Designing a minibinder against a bacterial DUF4442 domain-containing protein

Target sequence: MNMNILEIPFVKLLNITQDENKLSLNEKKTLLNHLETTHAGAIYTLGETQSGLYLQNLFPSLQDKVIPILRDSKIKYKKPALGNLSASATCTEETRKKFQKIFEKKKRASIEITVNILNKDEEIIAIASFTWFIQSI

Starting minibinder: NEEAVEAFVRSTVGDKDVVRNMSPEDKRAFKVELAEKSGIAFALVESMFDHFAGQFDDEDIDDDEAELVLMAFIIQLRRAIRQ

The predicted pose of the binder on its target:
């Protein structure tokens, strides 16, 4: 799974930027809805992209050895998306270890990554989860 | 073309029970035809298919996982065709 996530054309279209392991979506007039808040699809893409980057960093030894498929996702929009947004991904140690155990045995497993979307004041404006299916090549 | 190859794969090996019940002769015939339809070198087709089919040795694989395994196989084939 080792494409450069920022090279994905849709990610580039949204001008999602990276600082170390954190992705940001800069406020952009072309991404605003008629209520002048950031379009829900852009928020989702920020979350999905962050979950993919997080997964790459969590299991760097799988680089070029797997095919990842996004199987399922949920997102809850909690506050208006005003200004620049950033993403913060997490995965419990229990979830990480369960994935490793199953993947070592079957060479395929799923893993759920949770992502919080934050505004400049560090308020959570959306919470998402992304379930990735990872299969060895 | 990629669409024709995907349609062929889905119509022939899209069902995990069909794959599990394929004889060695059926598997070889499938790999030969897939290589012809896709233009991918036979050795690479064989490697990808054998890996794909081997996933169904797991008797506990459910229908949702089987679909993901099939999706991964089709993705690999499409990538190989584009090269």

All structures and binding outcomes described here come from computer prediction, and none has been measured.

1. What happens when the binder takes M71→E and A72→E? The variant scores far below the starting design, our first incumbent. The methionine lay against target I69 and the alanine against target I67, and now no reliable complex is predicted. Charged groups plausibly make poor partners for these greasy side chains.

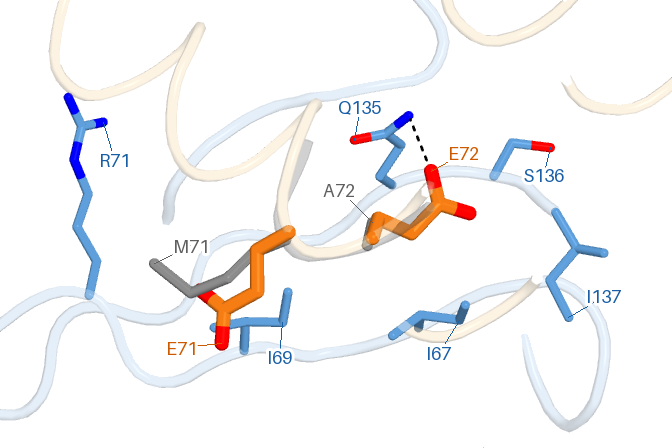
Binder mutations M71→E and A72→E near target I67 and I69, with old side chains in gray, new ones in orange and target residues in blue. These views use one predicted model apiece and draw its polar contacts as dashes; the text counts only contacts that most of the models share.

2. How does H51→N fare with A72→I? It ranks about level with the incumbent, which stays. Asparagine keeps the hydrogen bond to the backbone of target S136 but gives up histidine's contact with I137. Isoleucine reaches beyond target I67 to I69, F133 and Q135, while binder M71 and I75 lose touch with I69, so gains and losses may cancel.

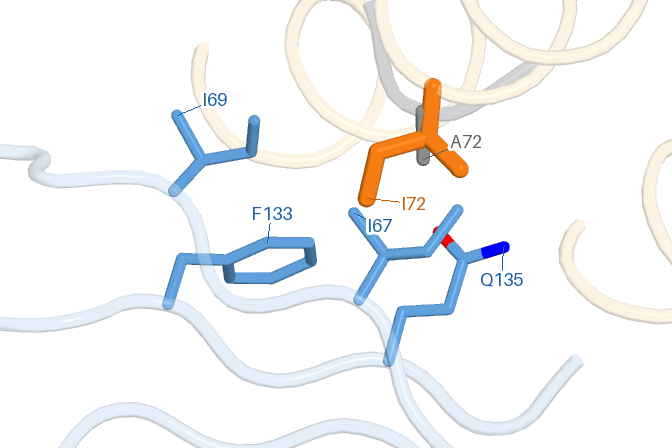
Binder A72→I with target I67, I69, F133 and Q135.

3. What about D64→R with A72→P? This variant ranks far worse, with no dependable placement on the target. Binder D64 formed a salt bridge with target R71, which an arginine would be expected to repel. Proline could also distort the binder's fifth helix where it meets target I67.

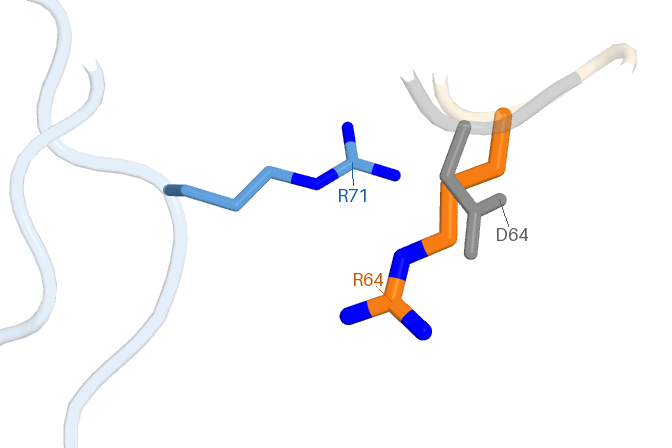
Binder D64→R beside target R71, with the variant laid onto the earlier design's pose.

4. Does Q55→R with R79→E change the picture? Predicted binding is far weaker. Binder Q55, in the fourth helix, hydrogen-bonded to target R108 and rested on Q135, whereas R79 only grazed target I67. The new complex is too uncertain to read, but placing one arginine beside another is a plausible cost.

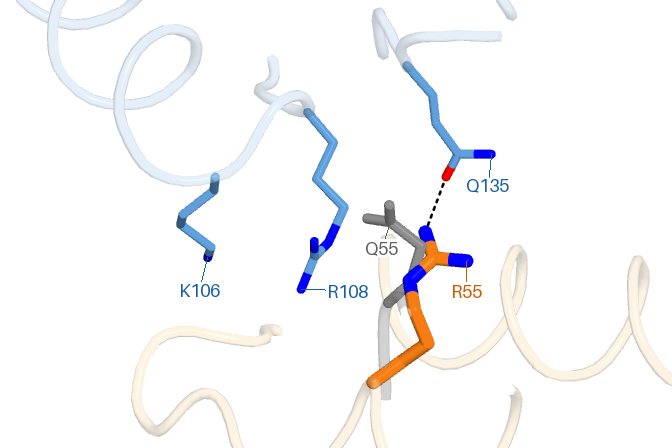
Binder Q55→R near target K106, R108 and Q135.

5. Where do E65→K and Q76→A lead? They score far below the incumbent, and the binder finds no convincing position. The lysine reverses a charge that paired with target R108, and the alanine trims a side chain that covered target I67. Either could be responsible.

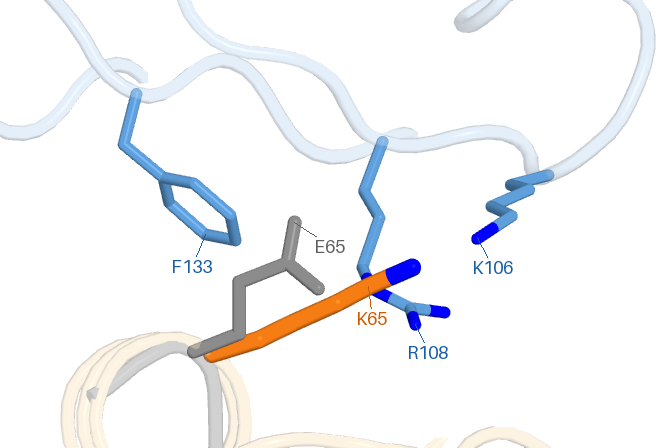
Binder E65→K near target K106, R108 and F133, with the variant overlaid on the earlier design's pose.

6. What comes of two loop mutations, A41→P and I61→L? The variant ranks far better and becomes the incumbent, carrying both forward. Position 41 has no lasting target contact before or after, and leucine leans on target R108 as isoleucine did. The new contacts involve target K106: binder Q55 hydrogen-bonds to its backbone, D58 settles against it and D60 forms a salt bridge with it. The loop around these aspartates may sit more favorably, though neither mutation can be credited alone.

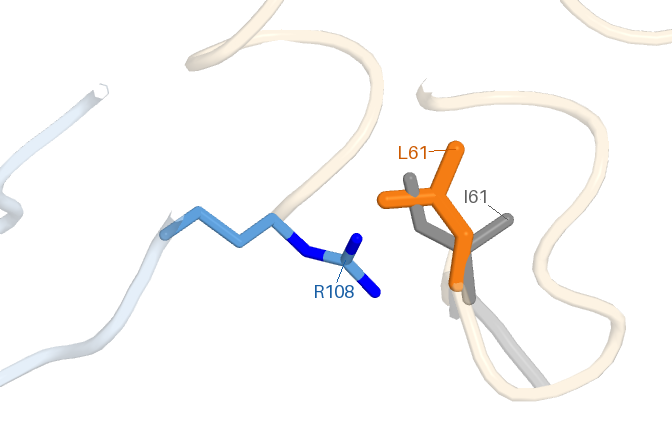
Binder I61→L beside target R108.

7. How do H51→F and Q76→N compare? Together they score below the incumbent. Phenylalanine touches target K107, Q135 and S136, but its ring cannot supply histidine's hydrogen bond to the S136 backbone. The shorter asparagine leaves target I67 and only skims I137, and binder Q55 slips off target Q135. The added nonpolar contact apparently fails to cover these losses.

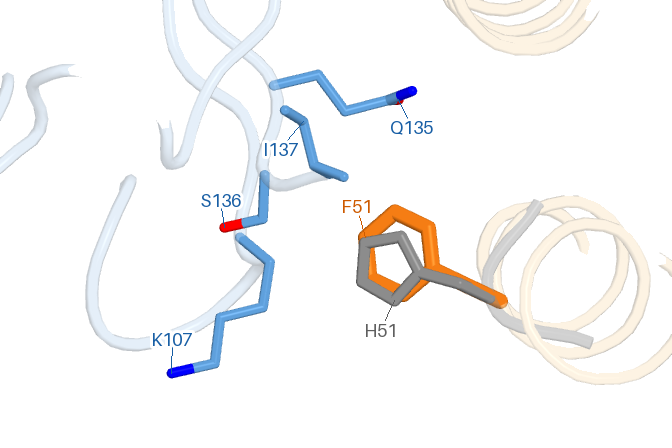
Binder H51→F with target K107, Q135, S136 and I137.

8. What is the effect of Q55→D with R79→K? Predicted binding is weaker. Aspartate forms a salt bridge with target R108 and a hydrogen bond to Q135, but drops glutamine's bond to the K106 backbone. Binder D60 also loses its salt bridge to K106, and L61 leaves R108, while position 79 stays marginal. An attractive charge pair may be worth less than the network it displaces.

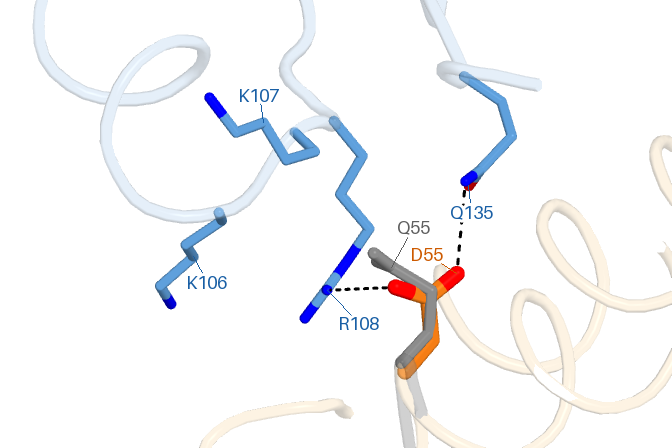
Binder Q55→D with target K106, K107, R108 and Q135.

9. And a pair of valines, Q55→V and L68→V? They are predicted to be strongly deleterious, leaving no trustworthy complex. Valine's side chain cannot make glutamine's hydrogen bonds to target K106 and R108. It also has less reach than the leucine that lay across target R71 and F133.

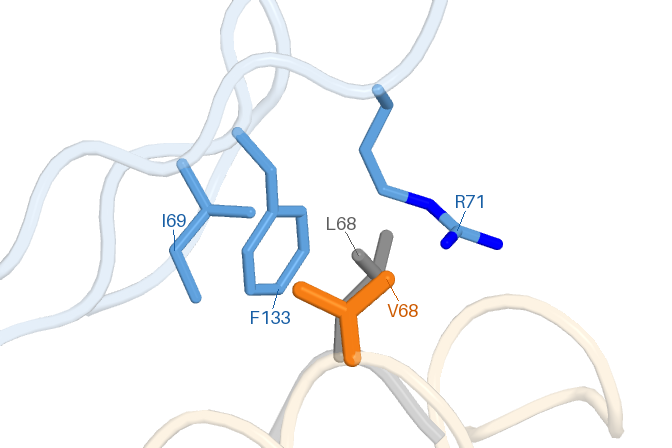
Binder L68→V near target I69, R71 and F133.

10. What follows from E65→D with A72→E? The variant scores far below the incumbent, and its placement is unresolved. Aspartate shortens the acid that paired with target R108, while glutamate puts a charge where alanine fitted against target I67 and Q135. A72→E also appears in the first variant, which casts suspicion on it without isolating it.

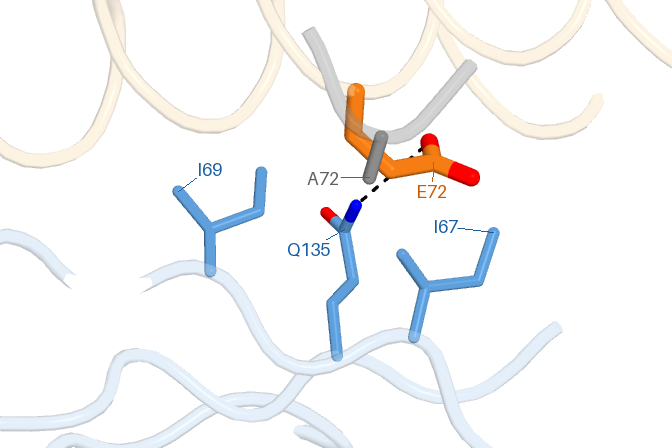
Binder A72→E near target I67, I69 and Q135.

11. How does the fifth helix respond to E65→P and V69→I? The design ranks far worse, with no clear binding arrangement. Proline removes the salt bridge to target R108 and may disturb the helix. Isoleucine adds bulk where valine only brushed target R108, F133 and Q135.

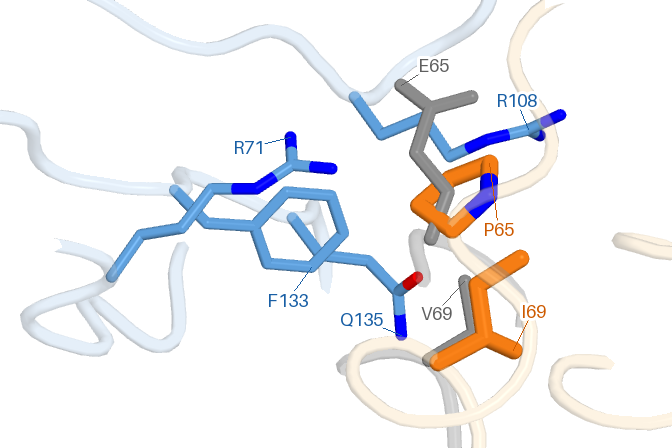
Binder V69→I and E65→P near target R71, R108, F133 and Q135.

12. What if E65→D is paired with M71→Q? Predicted binding is stronger, and both mutations pass into the new incumbent. The acid at binder position 65 switches its salt bridge from target R108 to R71, and binder H51 gains another hydrogen bond to target S136. Glutamine has only slight contact with target I69, so methionine's packing there seems dispensable. The two mutations share the credit, but the result suggests that A72→E was the main liability in the tenth variant.

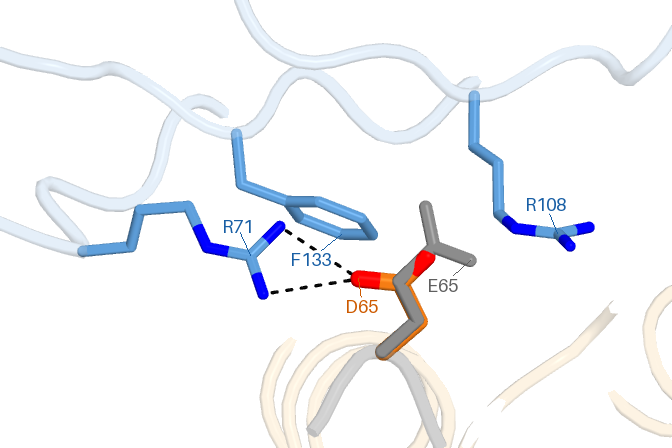
Binder E65→D with target R71, R108 and F133.

13. How do V69→L and Q76→M perform? They rank far worse. Leucine now presses on target R108, F133 and Q135, while methionine keeps target I67 but loses I137. Binder H51 gives up its added bond to target S136, and Q55 its bond to the K106 backbone. Extra bulk at 69 may nudge the fourth helix out of place, which would also fit the eleventh variant.

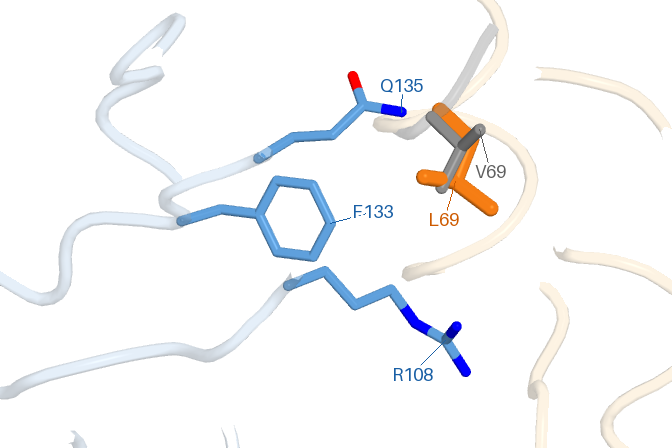
Binder V69→L with target R108, F133 and Q135.

14. Is anything altered by E46→S with D64→E? The pair is predicted to be neutral, and the incumbent stays. Binder position 46 has no steady hold on the target either way. The incumbent's D64 scarcely reaches target R71, and the longer glutamate forms a salt bridge with it, to no evident benefit.

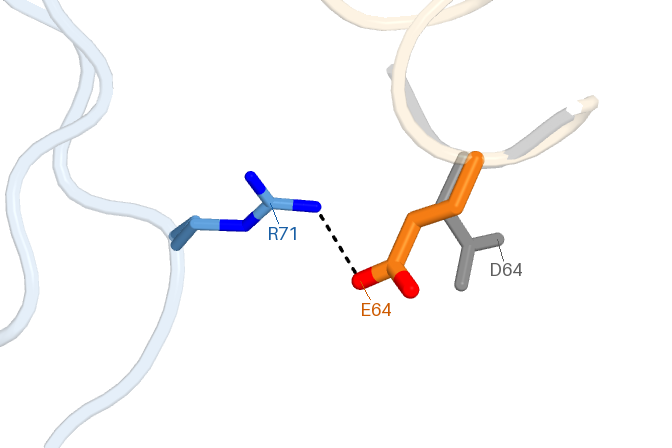
Binder D64→E beside target R71.

15. Does D64→E behave differently alongside S23→T? This variant scores about level with the incumbent and is not kept. Binder position 23, in a loop, remains uninvolved in the interface. E64 both lies against target R71 and pairs with its charge.

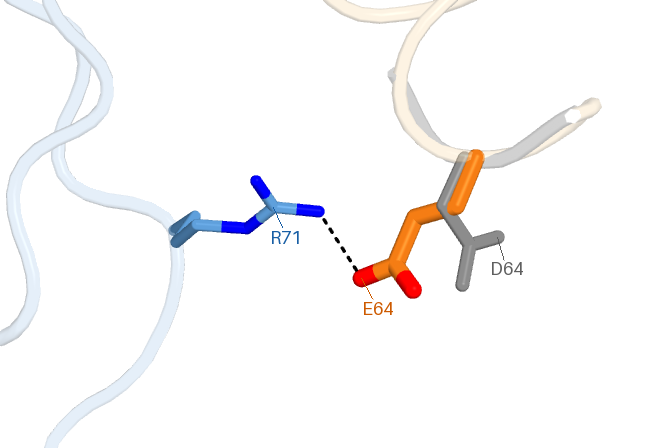
Binder D64→E and target R71 in the fifteenth variant.

16. And with K37→R accompanying D64→E? Predicted binding is essentially unchanged, so the incumbent stands. Neither residue at binder position 37 engages the target consistently, and E64 again packs and pairs with target R71. That salt bridge may add little because binder D65 already serves the same arginine.

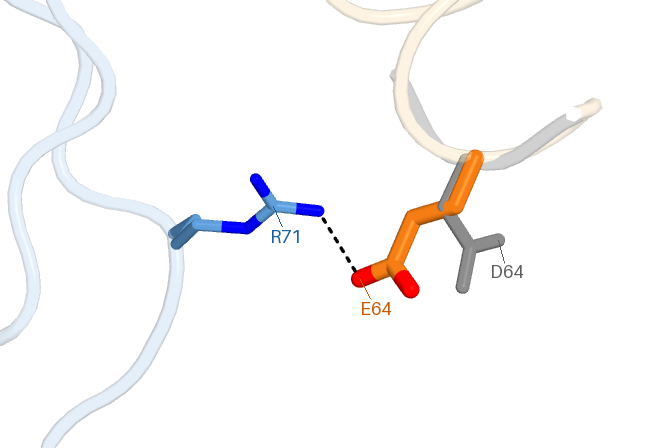
Binder D64→E and target R71 in the sixteenth variant.

17. What do D58→P and D65→F bring? They are predicted to be strongly deleterious, and no credible complex emerges. Binder D58 formed salt bridges with target K106 and R108, and D65 with target R71. Removing both acids probably leaves this positive surface poorly matched.

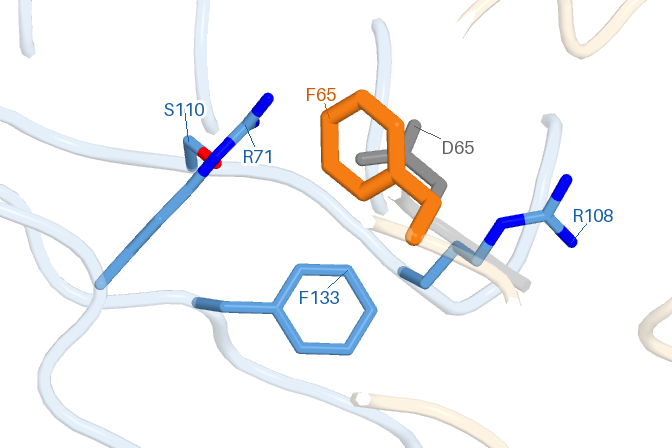
Binder D65→F near target R71, R108, S110 and F133.

The best design overall is the twelfth variant, which carries A41→P, I61→L, E65→D and M71→Q and ranks far better than the start, with a confidently predicted interface.

Final minibinder: NEEAVEAFVRSTVGDKDVVRNMSPEDKRAFKVELAEKSGIPFALVESMFDHFAGQFDDEDLDDDDAELVLQAFIIQLRRAIRQ

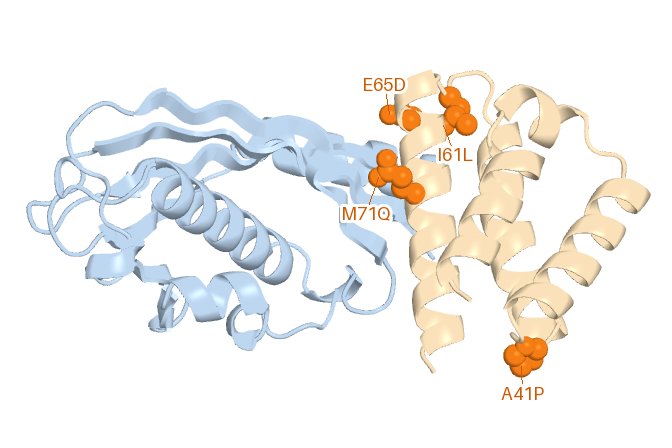
The whole final complex, with the target in pale blue, the binder in pale orange and side chains that differ from the start as orange spheres.

For this target, the predictions favor acids facing its basic residues: binder D58 against K106 and R108, D60 against K106, and D65 against R71, with binder L61 resting on R108. They also favor hydrogen-bonding side chains in the fourth helix, with H51 engaging target S136 and Q55 linking target K106, R108 and Q135.

In the fifth helix, the favored arrangement sets binder L68 on target R71 and F133, an uncharged, nonpolar residue at 72 and I75 on the patch around target I67 and I69, and Q76 across target I67 and I137. Binder position 71 accepts glutamine, and a further salt bridge from 64 brings no predicted gain.

The predictions argue against positive charge at binder positions 55, 64 and 65, glutamate at 72, proline in the fifth helix, extra bulk at 69, shorter side chains at 68 and 76, and losing the polar groups at 51, 55, 58 and 65. Because every mutation comes with a partner, these cautions about single positions remain inferences.